# Fitting a nanobody to a helix and strand of carboxymethylenebutenolidase

A charged protein surface is a difficult place to bind, because its polar groups are already well served by water. A binder that covers them has to supply new partners while finding enough nonpolar surface to make burial worthwhile. On this carboxymethylenebutenolidase from Actinomycetes, the site combines a helix bearing acidic side chains with a neighboring loop and strand that carry arginines.

Target sequence: MTAVQGTDVDIRTEDGTADAYLAHPGDGQARPAVLFYMDAFGLRPQLRSMADRLAAAGYTVLVPNVFYRHGRAPVVELPEFIDAAARPGLFARLGPLIGELTPEVSMRDAGAFLRWLAECPVAADGPVAVTGYCMGARLALFTAGTYPARVAAAAGFHGGRLATETPDSPHLVAGHVTAELYFGHADQDPSLPPEQIARLEDALTAAGVRHRCEVYTGAPHGYTQADTAEYHEEAAERHWAALLDLLKRTF

Starting binder, a nanobody of 125 residues: QVQLVESGGGSVQAGGSLRLSCAASGTLSDFYAVGWFRQAPGKEREGVAALRTLVGKTYYADSVKGRFTVSLDNAKNTVYLQMNSLKPEDTALYYCAAGEWGGGPILGPEGYDYWGQGTQVTVSA

In silico complex, binder last:
């Protein structure tokens, strides 16, 4: 197993400069690329550790700070461990930032991230995979539908608001998706009620998208995040198995 | 490797009923879809009924709508096909199938990865 190298990089976008974490095997060989969309808490040691785990498995992983318009990560002060008492205050501060990531804004950024990977010496030529967590699951689905030639596979975990009734809902891009999709939904997640799960599944089925959606019984929203009270080790390991299997089928 | 085993086939007069069962060595609710297909002599295999396991939604061929019902019993890990008002044209070898992935036609065989050996249904006039 080759040692993992992690590097902070800057990505030019139309709206500014996005700081990002790049993780890859240290042998310098070009590897299949993964675009990793953060949860709302943002780029932090937990996400760097997750990117390193993917890099140890043989992938080049880019984790952009999607809140870069508000500063370099961290864009809000975070405790080392995010307990249940801290969450309401953090989401009150992060909510407006999340709201600014409309499909137009976030997909303009996605184009820049994908272009950066196409020029990256340690990223293999060809389409990439995308993985995303919480709000990042929305971004992963949007990216797969907006840039179908650049995305071979996409996965979303404990995503919310994936199939709303509003015109900006990510499930509405299903007709443009050519990637294989996987979703590991949290159980009893208020942000993704059963009617949204059904609507997403229906949209993917109707569009002929190769996909699999699962609900991880007992796993709350945020189940992959070991620096939070929502961490659920069994579900987090299930997500790793599903994600790595998807990547192996893809590359 | 998942094995599927059908049972409940047999002979019945037109207008009668039969209930097919399919047992599986793997958990059926872990598949994207489970379904029933049939093949009459000299014809291509056709989808009859299917169920998407996550949301419980069911699909039926036009020729069987209102007469056949597909269901999944998670506690028994068994998928059923209740066939009512049977017609001679329902005579066929009936297969249980399970598919891991969405993306193909739900009643199309190309979306299914595992197949049973089939159980014969014969409907006499």
């Amino acid at each position: 197993m080759t040692a993992v190298q992690g590097t902070d990089v800057d990505i030019r976008t139309e709206d500014g400069t996005a700081d990002a974490y790049l993780a890859h095997p240290g042998d310098g060989q070009a590897r299949p690329a993964v675009l990793f969309y953060m949860d709302a808490f943002g780029l932090r040691p937990q996400l760097r550790s997750m990117a390193d785990r993917l890099a140890a498995a043989g992938y080049t992983v880019l984790v952009p700070n999607v809140f870069y318009r508000h500063g370099r990560a961290p864009v809000v002060e975070l405790p080392e461990f995010i307990d249940a008492a801290a969450r309401p205050g953090l989401f009150a501060r992060l909510g407006p930032l999340i709201g600014e990531l409309t499909p137009e804004v976030s997909m303009r950024d996605a184009g820049a991230f994908l272009r950066w990977l196409a020029e990256c010496p340690v990223a293999a030529d060809g389409p990439v995979a995308v993985t995303g967590y919480c709000m990042g699951a929305r971004l992963a689905l949007f990216t797969a539908g907006t840039y179908p030639a650049r995305v071979a596979a996409a996965a979303g975990f404990h995503g919310g608001r994936l199939a709303t009734e509003t015109p900006d809902s990510p499930h509405l891009v299903a007709g443009h998706v050519t990637a294989e999709l996987y979703f590991g939904h949290a159980d009893q997640d208020p942000s993704l009620p059963p009617e949204q799960i059904a609507r997403l599944e229906d949209a993917l089925t109707a569009a002929g998208v190769r996909h699999r959606c699962e609900v991880y019984t007992g796993a709350p929203h945020g189940y992959t995040q070991a620096d939070t009270a929502e961490y659920h080790e069994e579900a987090a390991e299930r997500h790793w198995a599903a994600l790595l299997d998807l990547l192996k089928r893809t590359f | 490797q998942v094995q599927l085993v059908e049972s409940g086939g047999g002979s019945v007069q037109a207008g009668g009923s039969l209930r097919l069962s399919c047992a599986a060595s793997g958990t059926l609710s872990d598949f994207y879809a489970v379904g029933w297909f049939r093949q009459a002599p000299g014809k291509e295999r056709e989808g009859v009924a299917a169920l998407r396991t996550l949301v419980g939604k069911t699909y039926y061929a036009d020729s069987v709508k209102g007469r056949f019902t597909v269901s999944l019993d998670n506690a028994k890990n068994t998928v059923y096909l209740q066939m009512n008002s049977l017609k001679p044209e329902d005579t066929a070898l009936y297969y249980c199938a399970a598919g891991e992935w969405g993306g193909g036609p739900i009643l199309g065989p190309e979306g299914y990865d595992y197949w049973g050996q089939g159980t014969q249904v014969t409907v006499s006039a």

Residues are numbered sequentially along each chain, not by an antibody scheme. All structures here are predictions, and each mutation's effect comes from comparing modelled interfaces, not from measurement.

At the outset, binder Tyr32 in CDR1 and Arg52, Leu54, Val55 and Lys57 in CDR2 face the target helix that includes Ile197 through Thr205. Binder Trp101, Gly102 and Gly103 in CDR3 follow the target loop and strand around Val209 through Arg212, and the backbone of binder Asp30 hydrogen-bonds to target Arg212. Each trial starts from the best design so far.

## The tips of CDR2 and CDR3

Trial 1 makes p.Val55Gly in CDR2, and computed binding goes down sharply. The valine rests against target Ala198 on the helix, whereas the glycine variant cannot be placed on the target with confidence. Glycine removes a nonpolar contact and loosens the backbone, and either could contribute. Val55 stays.

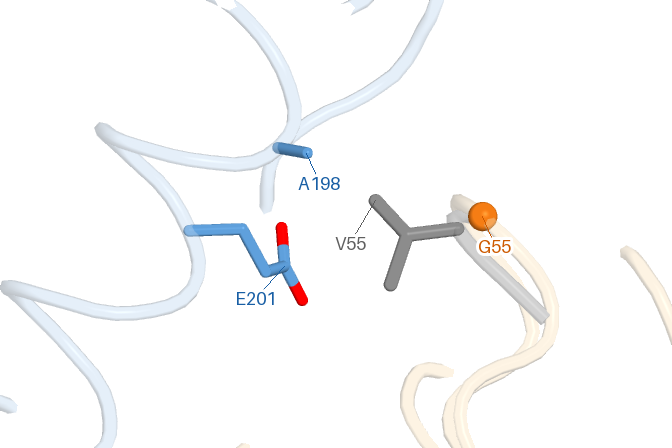
The p.Val55Gly variant laid onto the earlier pose near target Ala198 and Glu201, with the old side chain gray, the new one orange and target residues blue. Dashes in these pictures mark polar contacts in a single prediction; some don't hold up in repeat predictions, and the text doesn't count them.

In trial 2, p.Trp101Tyr in CDR3 is predicted to stabilize the complex. Tryptophan spreads across target Glu180, Arg210, His211, Arg212 and Arg249. Tyrosine gives up Glu180 and His211 but keeps the arginines and adds a hydrogen bond to Arg249. Aromatic rings pair well with the flat, cationic ends of arginines, and the smaller ring may fit among them more comfortably. The gain comes even though binder Asp30 now lies near the similarly charged target Glu214. Tyr101 is carried forward.

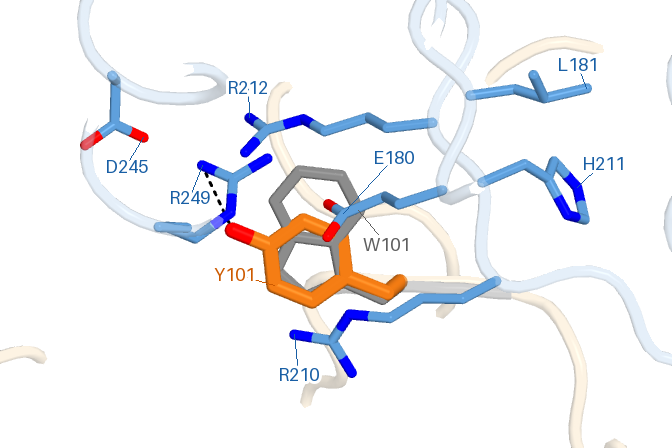
The p.Trp101Tyr mutation among target Glu180, Arg210, Arg212 and Arg249.

Trial 3 combines p.Gly102Pro and p.Gly103Ser, and predicted affinity decreases steeply. No reliable binding geometry emerges. Binder Gly102 makes a main-chain hydrogen bond with target His211. Gly103, hydrogen-bonded to Val209 in the starting design, by now only grazes target Gly208 through His211. Proline has no amide hydrogen and restricts the backbone, so it could disrupt the strand pairing, but its effect cannot be separated from the serine's. Both glycines remain.

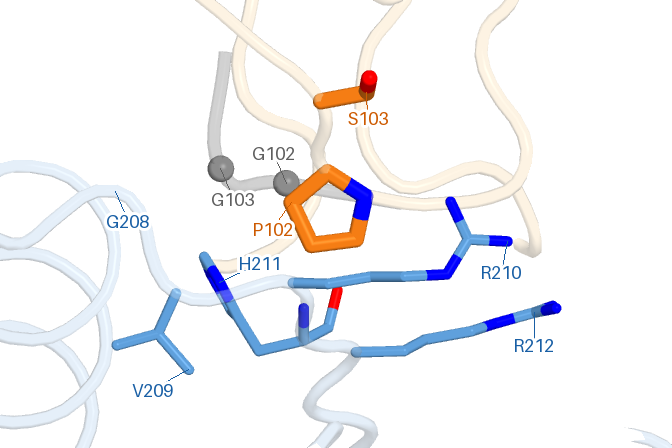
The p.Gly102Pro and p.Gly103Ser variant laid onto the earlier pose beside target Gly208 through Arg212.

Trial 4 pairs p.Val55Leu with p.Gly103Leu, a combination strongly disfavored by the calculation. The model finds no convincing arrangement to replace the valine's contact with target Ala198 and the glycine's light touch on the target loop. Both mutations add bulk, so crowding is plausible at either site, and neither is kept.

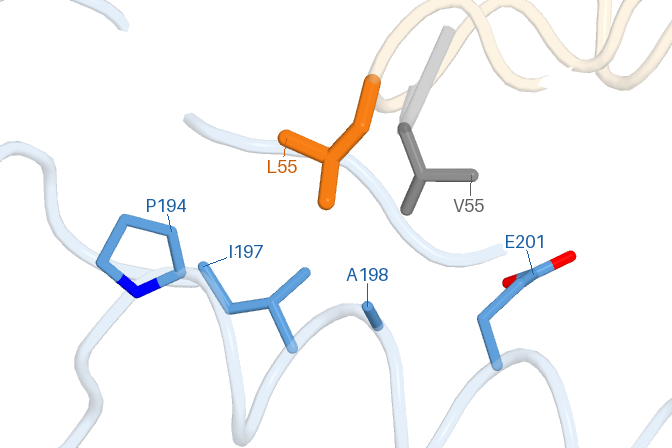
The p.Val55Leu mutation near target Pro194, Ile197, Ala198 and Glu201.

With p.Tyr101Glu in trial 5, computed binding falls a long way, and the docking becomes uncertain. A carboxylate might seem a natural partner for target Arg210, Arg212 and Arg249. However, it lacks the broad ring that tyrosine lays against them, is costly to strip of water, and could be repelled by target Glu180. Opposite charge alone appears to be insufficient, and tyrosine is retained.

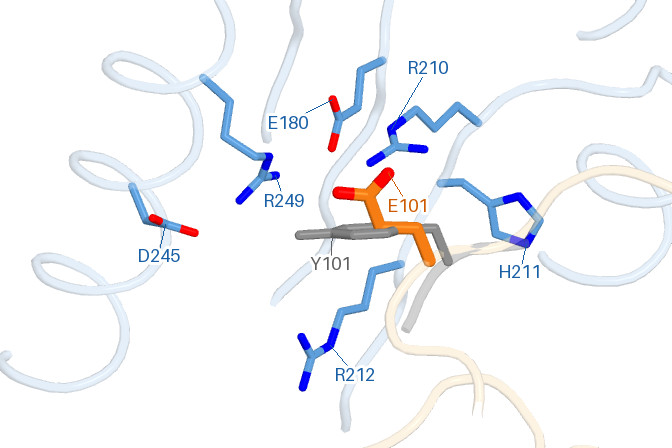
The p.Tyr101Glu variant laid onto the earlier pose near target Glu180, Arg210, Arg212 and Arg249.

## Around the target helix and the adjoining loop

Trial 6 introduces p.Leu54Val in CDR2, which is predicted to diminish binding greatly. Leucine reaches both the target helix, at Ile197 and Glu201, and the strand, at Cys213. The valine variant has no dependable placement. Valine is also nonpolar, but it is shorter and branches closer to the backbone, so it probably cannot span the same gap. Leu54 stays.

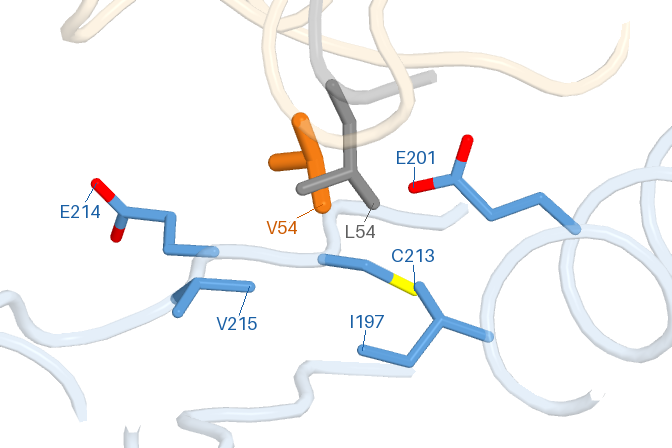
The p.Leu54Val mutation beside target Ile197, Glu201 and Cys213.

For p.Lys57Asn in CDR2, trial 7 gives a large decrease in predicted affinity. Lysine forms a salt bridge with target Asp202, and with asparagine the model no longer settles on a complex. The short, neutral amide offers neither the reach nor the charge that seems to suit this acidic helix. The lysine is kept.

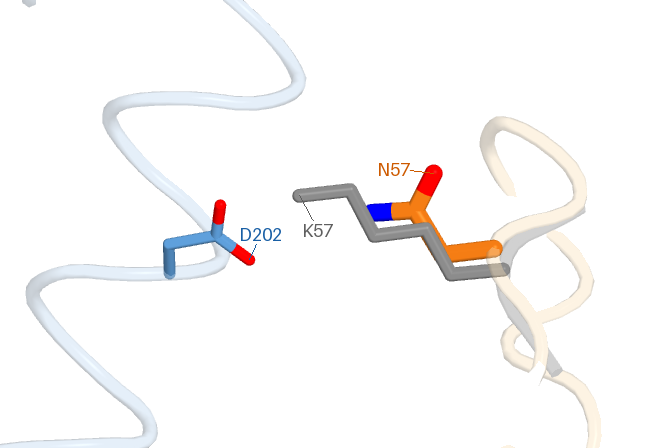
The p.Lys57Asn mutation opposite target Asp202.

Trial 8 joins p.Phe31Arg in CDR1 to p.Val55Ile, and the pair is predicted to destabilize the complex severely. Binder Phe31 has no consistent target contact, Val55 meets target Ala198, and the double mutant yields no trustworthy structure of the complex. Isoleucine's extra carbon might crowd the helix, or arginine might alter the shape of CDR1. The trial cannot distinguish these possibilities, and both mutations are dropped.

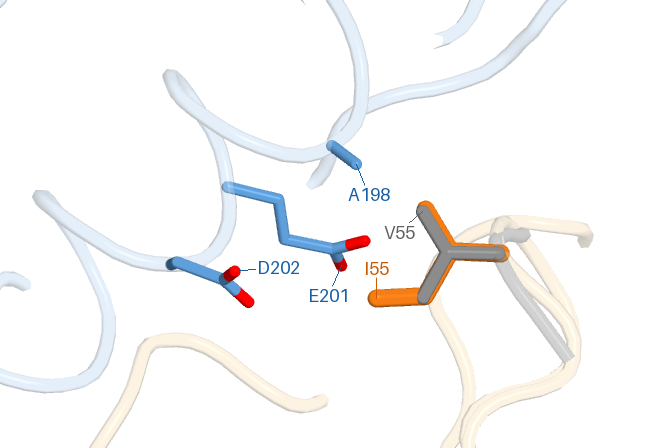
The p.Val55Ile mutation, with the variant laid onto the earlier pose near target Ala198, Glu201 and Asp202.

In trial 9, p.Gly103Ala sends computed binding far down. Although glycine only skims target Gly208 through His211, a single added methyl group leaves the binder without a well-defined position. Such light contacts do not explain so large an effect. CDR3 may need a backbone conformation that glycine adopts easily, or there may be no room for a side chain. Gly103 remains.

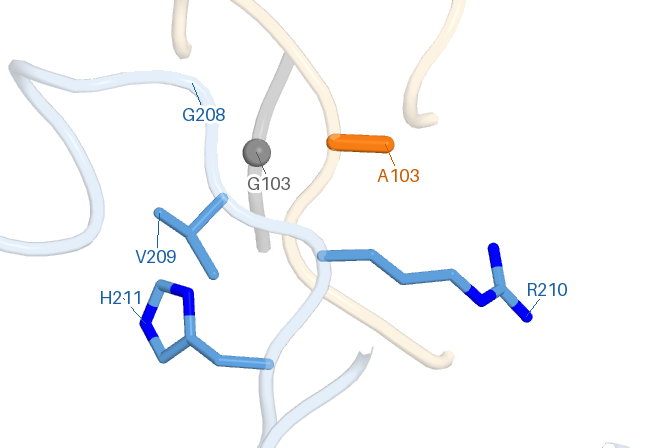
The p.Gly103Ala mutation next to target Gly208, Val209, Arg210 and His211.

Trial 10 tests p.Tyr32Val in CDR1, and predicted affinity decreases. Tyrosine lies against target Glu201 and His211 and hydrogen-bonds to Thr205, linking helix and strand. Valine touches Arg212 instead. The backbone of binder Glu100 gains a hydrogen bond to Arg212, while binder Leu54 loses contact with Glu201. The new contacts apparently do not repay the loss of the ring and its hydroxyl, so Tyr32 stays.

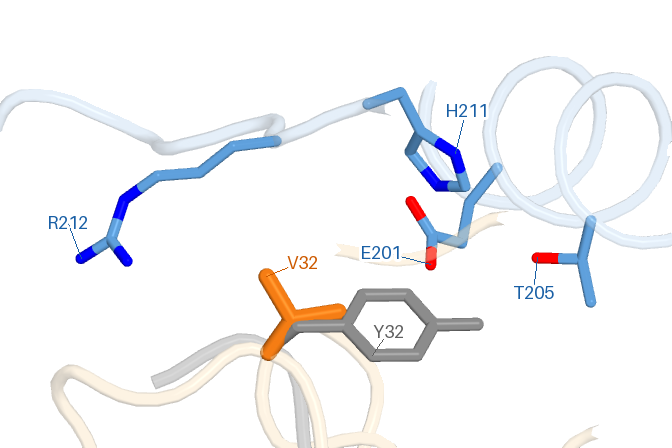
The p.Tyr32Val mutation among target Glu201, Thr205, His211 and Arg212.

## Along the strand edge

The mutation in trial 11, p.Gly102Glu, is heavily disfavored by the calculation. Glycine pairs with the backbone of target His211, while the glutamate variant cannot be docked with any certainty. Glutamate still has the main-chain groups for that bond, so its side chain is the likelier obstacle. A need for close backbone approach would also fit the earlier proline result. Gly102 is retained.

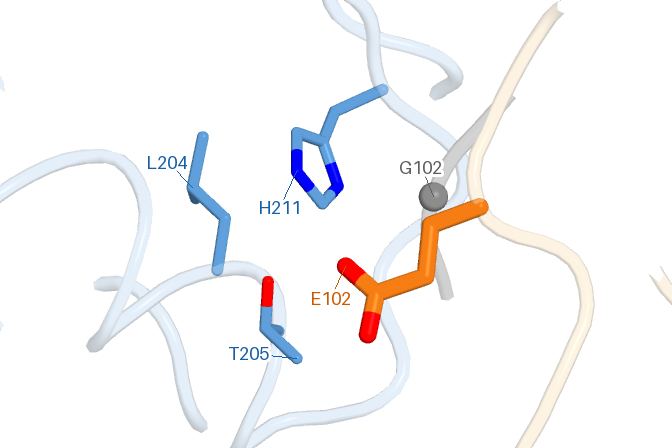
The p.Gly102Glu variant laid onto the earlier pose near target Leu204, Thr205 and His211.

Trial 12 makes p.Gly103Asp, and computed binding again goes down sharply. The glycine's glancing contact with the target loop gives way to an unresolved binding mode. Target Arg210 is nearby, but any attraction to it seems unable to offset the cost of replacing glycine. The mutation is discarded.

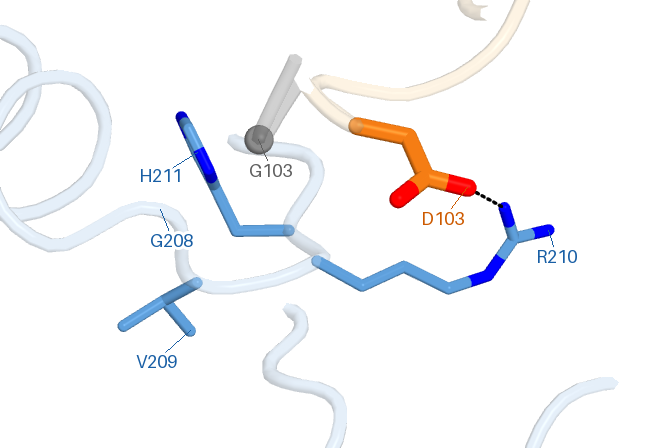
The p.Gly103Asp mutation beside target Gly208 through His211.

In trial 13, p.Tyr101Phe and p.Glu110Ser, both in CDR3, are together predicted to boost binding. Phenylalanine keeps the ring against target Arg210, Arg212 and Arg249 but loses the hydrogen bond to Arg249, suggesting that the hydroxyl is dispensable. Binder position 110 makes no lasting target contact as either glutamate or serine, though the change removes a negative charge. The contacts do not explain the gain, and neither mutation can be credited alone. Both join the best design so far.

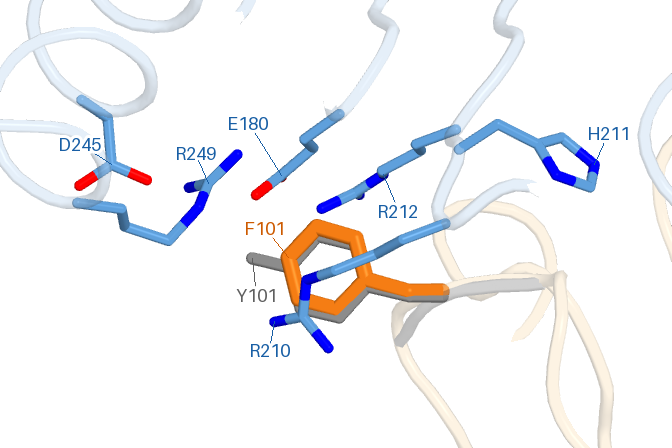
The p.Tyr101Phe mutation near target Glu180, Arg210, Arg212 and Arg249.

With p.Gly103Glu in trial 14, predicted affinity drops steeply. Where glycine brushes the target loop, the longer acid gives no more credible a complex than aspartate does. Since alanine fares similarly, the loss of glycine is a better explanation than charge. Gly103 stays.

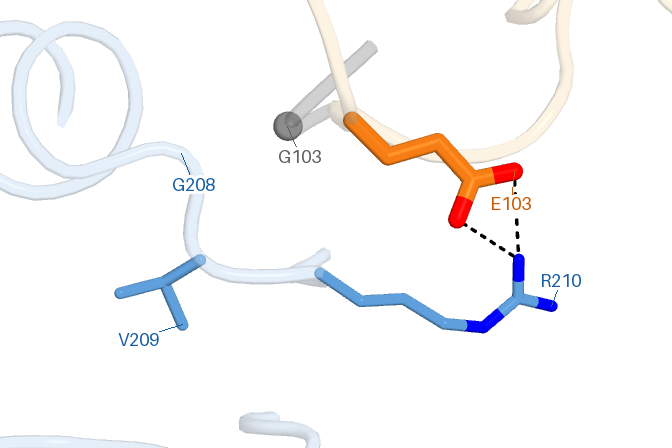
The p.Gly103Glu mutation next to target Gly208, Val209 and Arg210.

## Across the face of the helix

Trial 15 introduces p.Val55Phe, which is predicted to destabilize the complex. The ring contacts target Ile197 in place of the valine's partner, Ala198. Binder Tyr32 gains a hydrogen bond to Glu201, but Arg52 loses its salt bridge with Asp202, and Leu54 loses contact with Ile197 and Glu201. The larger side chain seems to displace its CDR2 neighbors. Valine, which is kept, may be about the size this spot accommodates.

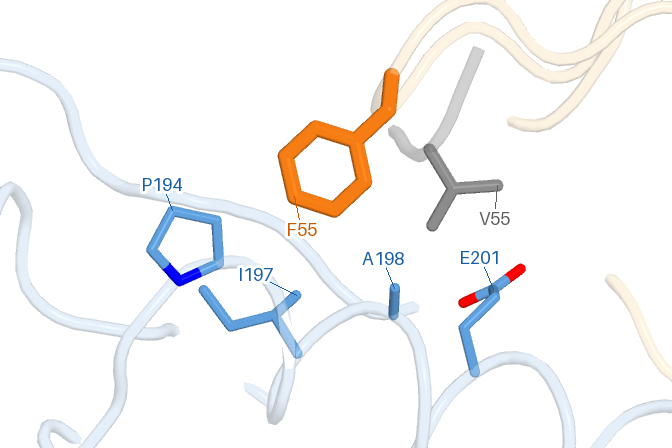
The p.Val55Phe mutation near target Pro194, Ile197, Ala198 and Glu201.

In trial 16, p.Arg52Asn in CDR2 leaves computed binding essentially unchanged. Arginine at this stage forms salt bridges with target Glu201 and Asp202. Asparagine gives these up but still touches Glu201 and hydrogen-bonds to it. Meanwhile, binder Val55 gains a contact with Glu201 and Tyr32 loses one. A neutral hydrogen bond appears adequate here, perhaps because Lys57 remains available to Asp202. With no gain, Arg52 stays.

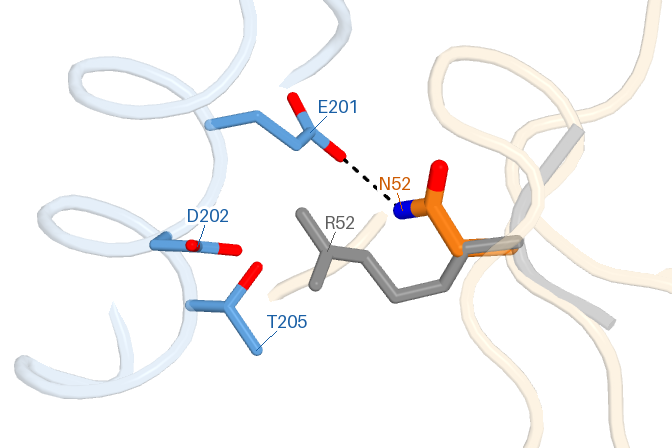
The p.Arg52Asn mutation facing target Glu201, Asp202 and Thr205.

Trial 17 makes p.Ile106Val in CDR3, and predicted affinity increases. Isoleucine has no persistent target contact, whereas valine lightly touches target Thr205, and binder Arg52 now also rests against Asp202. The smaller side chain may let the loops settle closer to the helix, although such modest changes in contact explain the gain only in part. Val106 is carried forward.

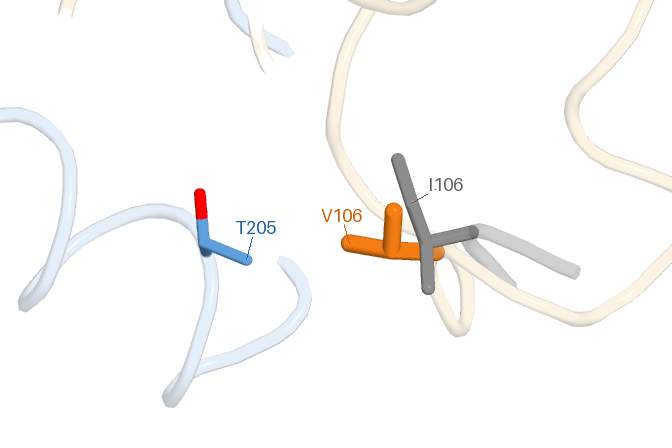
The p.Ile106Val mutation near target Thr205.

## The interface as a whole

The best design overall carries p.Trp101Phe, p.Ile106Val and p.Glu110Ser relative to the start. Its computed binding is much stronger, though the modelled interface is only moderately confident.

Final sequence: QVQLVESGGGSVQAGGSLRLSCAASGTLSDFYAVGWFRQAPGKEREGVAALRTLVGKTYYADSVKGRFTVSLDNAKNTVYLQMNSLKPEDTALYYCAAGEFGGGPVLGPSGYDYWGQGTQVTVSA

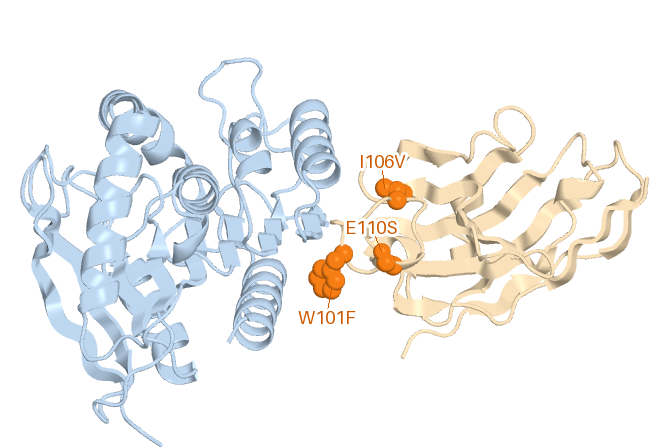
The whole final complex, with the target pale blue, the binder pale orange and side chains that differ from the start as orange spheres.

Along the target strand, the predictions favor an aromatic ring at binder position 101 against Arg210, Arg212 and Arg249, with a single ring preferred to tryptophan. They favor glycine at 102, where the backbone pairs with target His211, and at 103, beside the target loop. Valine at 106 is preferred to isoleucine, while serine at 110 is supported only in combination with Phe101.

On the helix side, the predictions favor tyrosine at binder position 32 to link target Glu201, Thr205 and His211, and leucine at 54 to span Ile197 and Cys213. Position 55 suits a compact valine against Ala198, and position 57 a positively charged lysine for Asp202. Position 52 accepts either arginine or asparagine as a polar partner for Glu201.

The changes to avoid, according to the predictions, are adding side chains at 102 or 103, exchanging the ring at 101 for an acid, shortening the side chains at 32, 54 or 57, and making position 55 much smaller or much larger.